# Designing a minibinder against phytanoyl-CoA dioxygenase

The target is a phytanoyl-CoA dioxygenase from Gammaproteobacteria.

Target sequence: MDDSKTIKGAHVEQYQQQGFTLYENAMPHELLTKLQTLADTLEKKALDTHHAGQKAPHACVVQDPAGPRLMRYDDIFLNEMDATLDLLATPAMINITKELCGDGSIPLQCDILYKHQHPHPVINWHQDAQHPKNYPYLNIGIYLDDANLDDGCLKYVPETQHELLDIQTLSEKHGWNIPGVVEQPAKAGDILVQDMMILHGSAPKRTEGSRRTIYVELRPSNGVRESGRQSERWITLREQWMALVIERADPTLIPAHWFDLYPVGKVDKEVLIADLEKYKEPPIPGVWATFPVDHPDYPVPSDMR

Starting binder sequence: MSKKKEKRRRKIKFLFFLELNRLEDEAIKDPEILKYFLDLFIENNRGYFGPDVTEEEIEEAFEEVKKEMGI

Folding the sequences together gives this model.
Amino acid sequence: MDDSKTIKGAHVEQYQQQGFTLYENAMPHELLTKLQTLADTLEKKALDTHHAGQKAPHACVVQDPAGPRLMRYDDIFLNEMDATLDLLATPAMINITKELCGDGSIPLQCDILYKHQHPHPVINWHQDAQHPKNYPYLNIGIYLDDANLDDGCLKYVPETQHELLDIQTLSEKHGWNIPGVVEQPAKAGDILVQDMMILHGSAPKRTEGSRRTIYVELRPSNGVRESGRQSERWITLREQWMALVIERADPTLIPAHWFDLYPVGKVDKEVLIADLEKYKEPPIPGVWATFPVDHPDYPVPSDMR
Amino acid sequence: MSKKKEKRRRKIKFLFFLELNRLEDEAIKDPEILKYFLDLFIENNRGYFGPDVTEEEIEEAFEEVKKEMGI
């Protein structure tokens, strides 16, 4: 029995109290395999383009001591809309949208992050985005690989989602051992949801290979409107994107009033993809806590030096 | 520049490098889009660089990265 259908109240309570929650084995196996294959394909494409001396669109290839490695592939929905619709329409993702983000929620972006064995740039302690308490912003990690304890899985400081912190001071004083820290492992097929204000990070990965995670941000559309950072057209296009998600989802999971909130049945997918590309706006910055390997303050545990 | 400011400058420049690689080639060439992006970066990241970092310091780092990337 997957978590998406059995213990709704427990996930909501954990998210509200701790700022994050894990949905175990929440991704259908067939879709997980498809997304793992997609992540491999995109990695090969990005590295081949880089080897040819060209910049791959949406790819961030970084040079570390092991060679050029893909750190992230952004906005996969532009070329992989069917895969992103399949992902967002899963029972688990629909339930997360309903229960944690609420009415009018829209997807903002869909990226793949590739965490490689040390030495590789490290995403240190950070809080993703500030938001009002009544507009929860979610960052959702869909795990394509296991993220094991003491092998670069996420670390959280629970209950820090309520205010912005002096992260530099905490990091300098405590390293990876900020008081109250919790290390949250995950398995391939798990979905790890966090409030975008929770303090989190991940220490360098010790073992070979990569841990790939798809990240999707969900925000209530009215929260985005109230922030004033994105145009109404940008928001409306994402409401159309969500309408395609609803159309693909199991209709028994969709609240009836959502049909009044989104233009379900009225969106042409190919027109939407073209409009999302044509009317894109600068991305919300997303890598702000990253340290390159050659930085003198590169946050590595002493036993990995 | 002080040792603290030198370390901070290197981190800011690396972060700009990563974020600029997320932008489409057309966006990187549009000064209005770059200004909007810079303003968002400042707003979302200022707290990570210490209480004494200035917008001018961040802007200088941004210009350095742009030159190094040829944009």
């Amino acid at each position: 029995m997957d978590d998406s259908k059995t213990i709704k109240g427990a996930h909501v309570e954990q998210y509200q109290q701790q700022g994050f929650t894990l949905y175990e084995n929440a991704m259908p196996h067939e879709l997980l395999t498809k997304l793992q294959t997609l992540a491999d394909t995109l990695e090969k494409k990005a590295l081949d383009t880089h080897h040819a001396g060209q910049k791959a669109p949406h790819a961030c290839v970084v040079q570390d001591p092991a060679g050029p490695r893909l750190m992230r592939y952004d906005d996969i929905f532009l070329n992989e809309m069917d895969a992103t619709l399949d992902l967002l329409a899963t029972p688990a993702m629909i339930n997360i949208t309903k229960e944690l983000c609420g009415d009018g929620s829209i997807p903002l972006q869909c990226d793949i992050l590739y965490k490689h064995q040390h030495p590789h740039p490290v995403i240190n302690w950070h809080q993703d985005a500030q938001h009002p308490k009544n507009y929860p912003y979610l960052n959702i990690g869909i795990y394509l690989d296991d993220a094991n304890l003491d092998d670069g899985c996420l670390k959280y400081v629970p209950e820090t989602q309520h205010e912005l912190l002096d992260i530099q001071t905490l990091s300098e004083k405590h390293g990876w051992n900020i008081p109250g820290v919790v290390e949250q492992p995950a398995k391939a097929g798990d979905i790890l949801v966090q409030d975008m204000m929770i303090l989190h990070g991940s220490a360098p990965k010790r073992t070979e290979g990569s841990r790939r995670t798809i990240y999707v941000e969900l925000r209530p559309s009215n929260g985005v409107r109230e922030s004033g950072r994105q145009s109404e057209r940008w928001i409306t296009l994402r409401e159309q994107w969500m309408a395609l998600v609803i159309e693909r989802a199991d209709p028994t999971l969709i609240p009836a009033h959502w049909f009044d909130l989104y233009p379900v049945g009225k969106v042409d997918k190919e027109v939407l993809i073209a409009d999302l590309e044509k009317y894109k706006e600068p991305p919300i910055p997303g890598v702000w806590a990253t340290f390159p390997v050659d930085h003198p303050d590169y946050p590595v545990p002493s036993d990995m030096r | 520049m002080s040792k603290k400011k030198e370390k901070r400058r290197r981190k800011i420049k690396f972060l700009f490098f990563l974020e600029l690689n997320r932008l489409e080639d057309e966006a990187i060439k549009d000064p209005e889009i770059l200004k909007y992006f810079l303003d968002l970066f400042i707003e979302n990241n200022r707290g990570y660089f210490g209480p004494d970092v200035t917008e001018e310091e961040i802007e200088e780092a941004f210009e350095e990265v742009k030159k190094e990337m040829g944009i």

All structures here are computed, and the effect of each substitution is inferred from prediction rather than measured.

## Round 1: F14S

F14S is predicted to impair binding. Phe14, in the binder's first helix, packs against target Pro121, Thr290 and Pro292, whereas the serine variant cannot be placed reliably on the target. A small polar side chain probably leaves this largely nonpolar patch uncovered. The starting design stays.

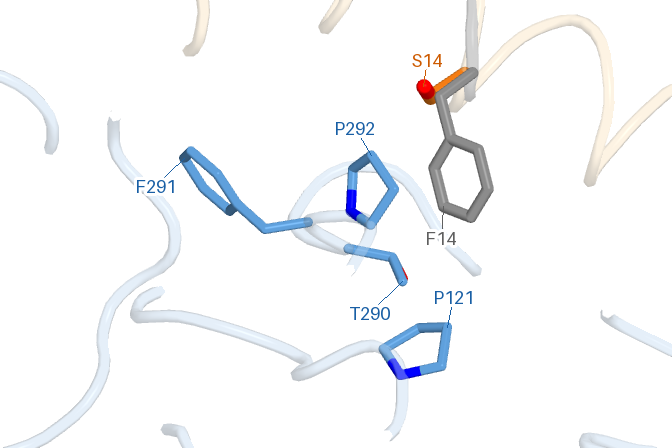
F14S laid onto the earlier pose, with the old side chain gray, the new one orange, and target Pro121, Thr290, Phe291 and Pro292 blue. Here and below, any dashes link polar atoms that lie close in one sampled model; the text counts only contacts that most of the models share.

## Round 2: L15N + F37W + Y48N

L15N + F37W + Y48N gives a predicted gain and becomes the best design so far. In the binder's first helix, Asn15 keeps leucine's packing on target Trp288 and Thr290 and adds a hydrogen bond to the Thr290 backbone. In the third helix, Trp37 rests on target Pro285 as phenylalanine did, while Asn48 only grazes target Ile167, which tyrosine packed against. Binder Arg10 also gains a salt bridge to target Asp294. The new polar contacts may help, but no substitution can be credited alone.

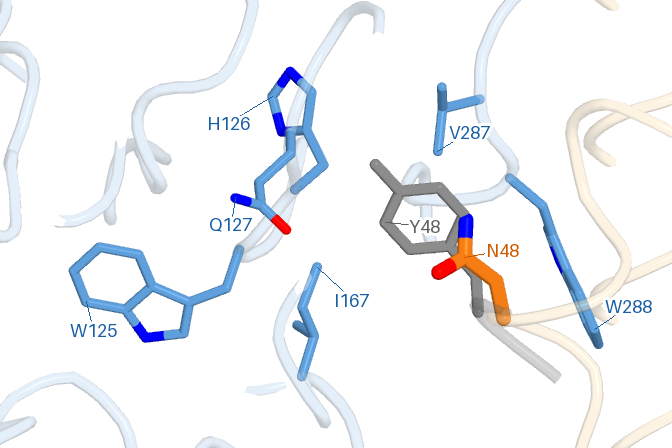
Y48N, with target residues including Ile167, Val287 and Trp288.

## Round 3: F14V

With F14V, predicted affinity is lower, so Phe14 stays. Its ring lies against target Val62, Pro121 and Thr290 through Pro292, and with valine no dependable pose emerges. Since valine is nonpolar too, the patch seems to need size or a flat ring as well as hydrophobicity.

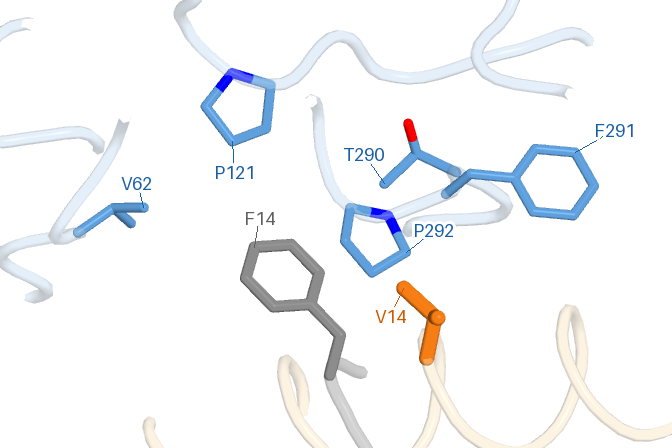
F14V, with target Val62, Pro121, Thr290, Phe291 and Pro292.

## Round 4: N15L + W37F + N44Q

N15L + W37F + N44Q is a poorer predicted binder and is dropped. Binder Leu15 keeps target Trp288 but loses both the packing and the hydrogen bond at Thr290. In the third helix, Phe37 still meets target Pro285, and Gln44 preserves asparagine's hydrogen bond to that proline's backbone. The pose shifts, pulling binder Phe14 off target Thr290 and binder Arg10 off target Asp294. A weaker hold by the first helix is a plausible cause.

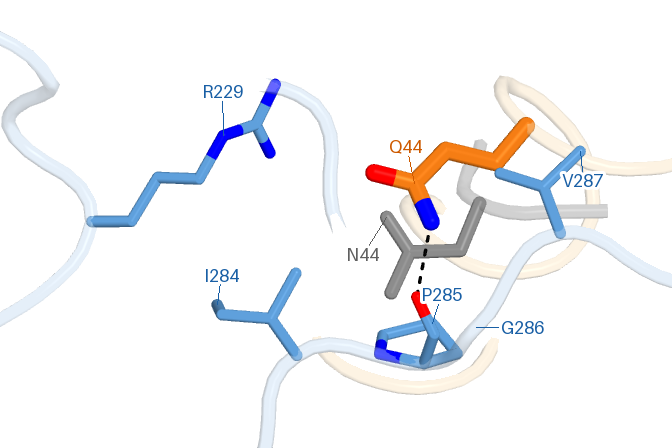
N44Q, with target Arg229 and Ile284 through Val287.

## Round 5: N21L + I33Q

N21L + I33Q brings a predicted loss and is set aside. Binder residue 21, in the first helix, still packs on target Cys60, and residue 33, in the third, still packs on target Pro282. These unchanged contacts do not explain the result, though the broken salt bridge between binder Arg10 and target Asp294 may contribute.

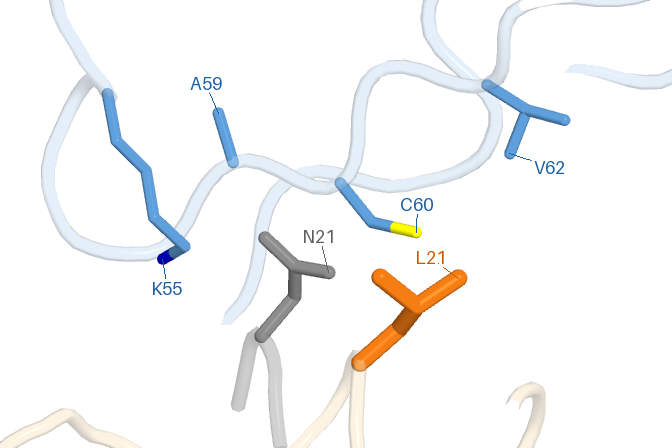
N21L, with target Lys55, Ala59, Cys60 and Val62.

## Round 6: N44I

N44I is predicted to improve binding and is carried forward. Binder residue 44 trades its hydrogen bond to the backbone of target Pro285 for packing against that residue, while binder Ile33 loses touch with target Pro282. The hydrogen bond is evidently dispensable, and a nonpolar side chain may suit the proline ring better.

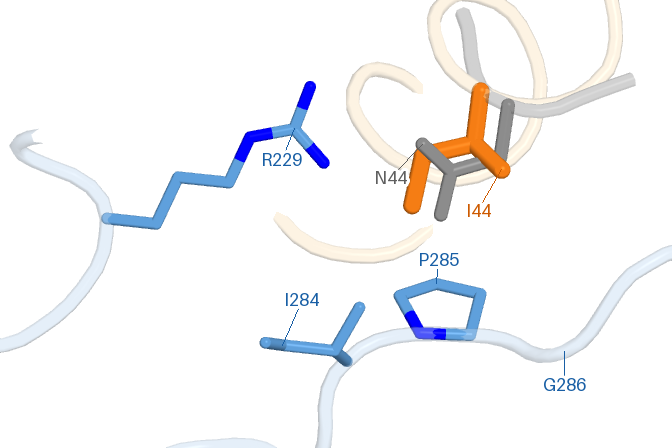
N44I, with target Arg229, Ile284, Pro285 and Gly286.

## Round 7: R10E + R22N + E24L

R10E + R22N + E24L scores below the best design so far and is discarded. Each substitution removes a salt bridge: binder Arg10 to target Asp294, Arg22 to target Asp74, and the loop residue Glu24 to target Lys280. Glu10 and Leu24 find no lasting partner, and Asn22 makes a backbone hydrogen bond to Lys280 as the pose shifts. Like-charge pairings with target Arg72 and Glu277 also disappear, but that relief apparently cannot make up for the lost attraction.

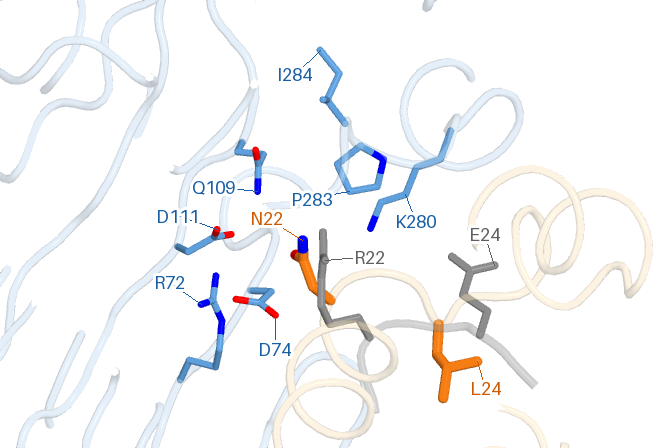
R22N and E24L, with target residues including Arg72, Asp74, Lys280 and Pro283.

## Round 8: N21R + R22T + E43K

For N21R + R22T + E43K, predicted affinity is far lower, and the variant is rejected. Beforehand, binder Asn21 sits against target Lys55 and Cys60, Arg22 pairs with target Asp74, and Glu43 in the third helix pairs with target Arg229. Afterward, no pose is trustworthy. Removing these salt bridges while placing positive charges near Lys55 and Arg229 could account for this, although the individual effects are unknown.

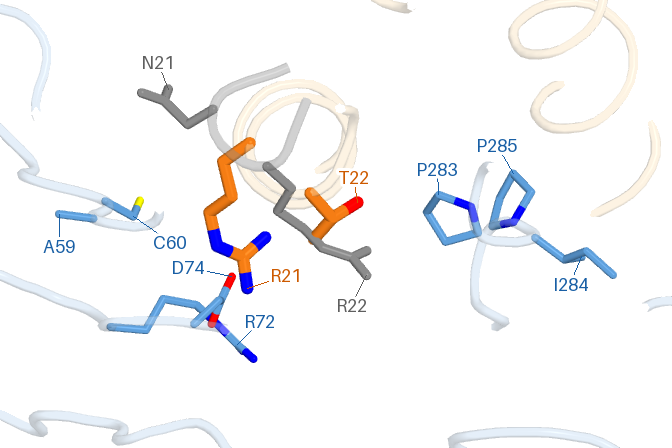
N21R and R22T, with target residues including Cys60, Arg72, Asp74 and Pro283.

## Round 9: A27W + K29N

A27W + K29N is a better predicted binder and becomes the best design so far. Both positions lie in the binder's second helix, and neither had a steady contact. Asn29 still has none, but Trp27 spreads across target Lys280, Glu281, Pro282 and Pro283. Aromatic rings pack well on prolines, so this added surface is the likelier explanation, though it is not tested alone.

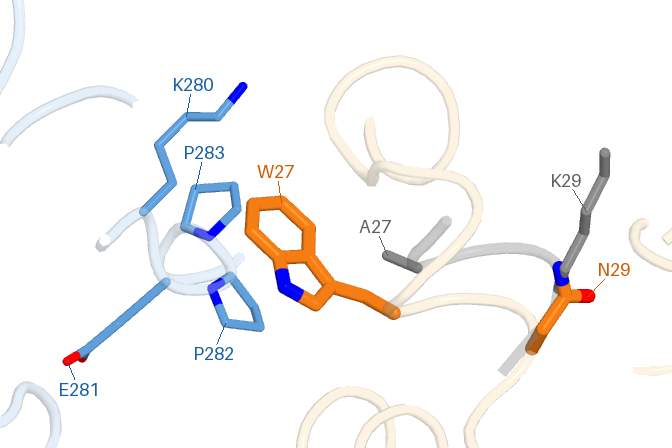
A27W and K29N, with target Lys280, Glu281, Pro282 and Pro283.

## Round 10: F14S + F17L + I44L

F14S + F17L + I44L is predicted to impair binding and is not kept. Binder Ser14 retains target Pro292 but gives up Pro121 and Thr290. Nearby, Leu17 loses phenylalanine's light touch on target Cys60 through Val62. Binder Leu44 packs on target Pro285, which Ile44 only brushes in the best design so far. The loss agrees with the earlier replacements of Phe14, though the other substitutions may share in it.

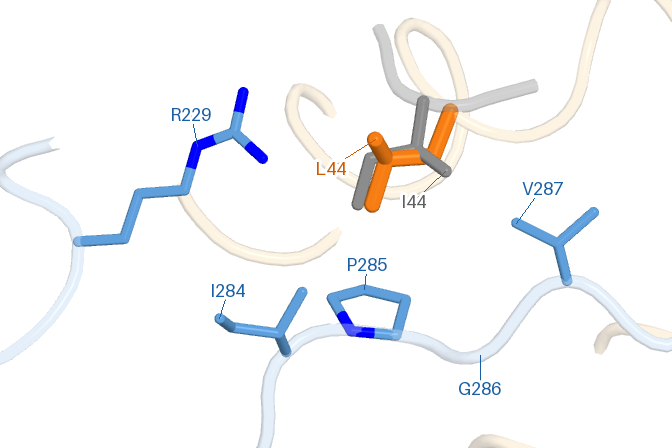
I44L, with target Arg229 and Ile284 through Val287.

## Round 11: W37V + F49L

W37V + F49L yields a predicted loss, so both aromatics remain in the binder's third helix. Leu49 still packs on target Trp288, but Val37 scarcely reaches target Pro285, and binder Leu40 loses target Arg229. The smaller side chains probably cover this loop less fully.

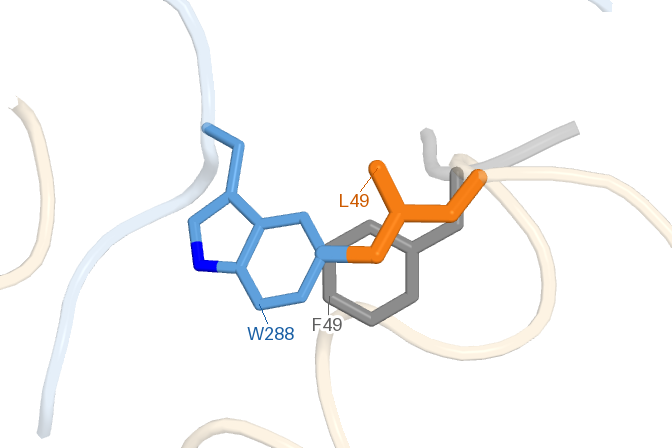
F49L, with target Trp288.

## Round 12: L23E

Predicted affinity is lower with L23E, and leucine is retained. From the loop after the binder's first helix, Leu23 packs on target Pro283. Glutamate abandons that contact and merely skims target Lys55, while binder Arg22 also leaves Pro283. A charged group seems a poor replacement for nonpolar packing here.

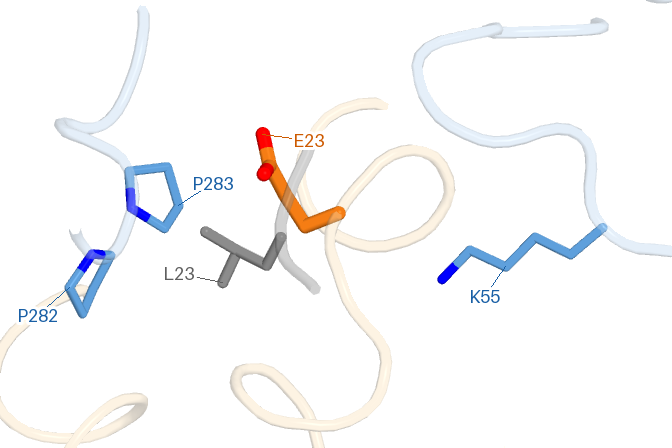
L23E, with target Lys55, Pro282 and Pro283.

## Round 13: Y36Q

Y36Q leaves predicted binding about the same and is not adopted. Tyr36, in the binder's third helix, only grazes target Gly228 and Arg229, and glutamine makes no stable contact. There is apparently little to lose at this edge.

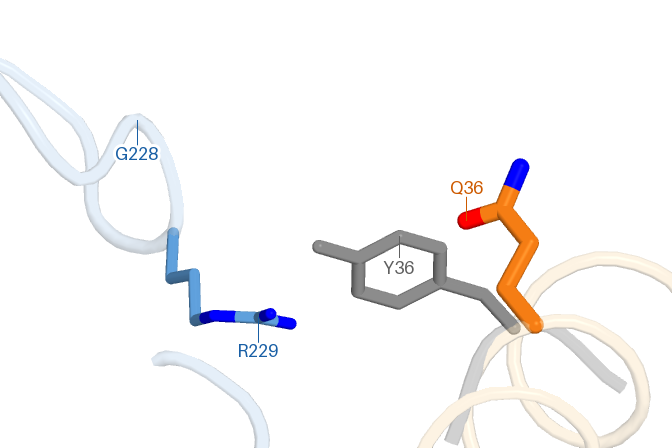
Y36Q, with target Gly228 and Arg229.

## Round 14: I12L

I12L scores about level with the best design so far, which stays. Both side chains pack on target Trp288 from the binder's first helix, suggesting that the contact tolerates either branching pattern.

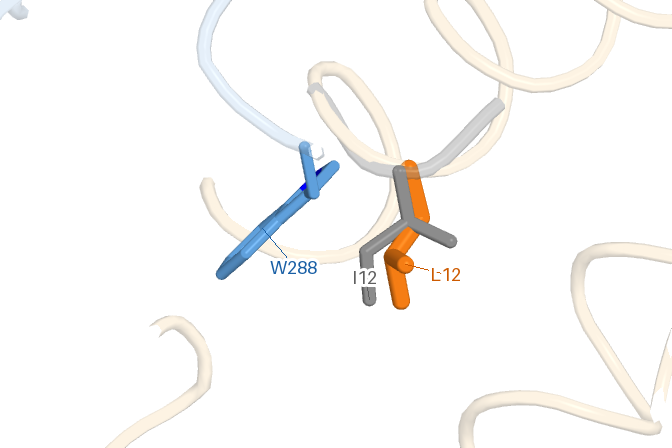
I12L, with target Trp288.

## The resulting design

The overall best comes from round 9 and carries L15N + A27W + K29N + F37W + N44I + Y48N. It is a far better predicted binder than the start, with a confidently modelled interface.

Final binder sequence: MSKKKEKRRRKIKFNFFLELNRLEDEWINDPEILKYWLDLFIEINRGNFGPDVTEEEIEEAFEEVKKEMGI

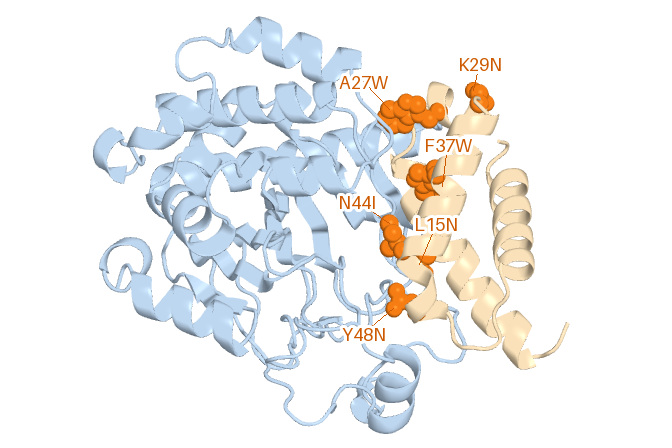
The final complex, with the target pale blue, the binder pale orange, and side chains that differ from the start as orange spheres.

## What this target wants

The predictions favor broad nonpolar coverage of the target's proline-rich loop from Lys280 to Asp297. Single substitutions give the clearest evidence: binder position 14 prefers phenylalanine against target Pro121, Thr290 and Pro292, position 23 prefers leucine to glutamate at target Pro283, and position 44 prefers isoleucine to asparagine near target Pro285.

Combined substitutions suggest, less firmly, tryptophan at binder position 27 over target Pro282 and Pro283, a large aromatic at 37 on target Pro285, and asparagine at 15 to bond with the loop's backbone. They also favor keeping complementary charges, with binder Arg10 and Arg22 near target Asp294 and Asp74, and binder Glu24 and Glu43 near target Lys280 and Arg229.

Binder position 36 tolerates glutamine, and position 12 accepts isoleucine or leucine. The predictions argue against shrinking Phe14, putting a negative charge at position 23, or removing or reversing several paired charges at once.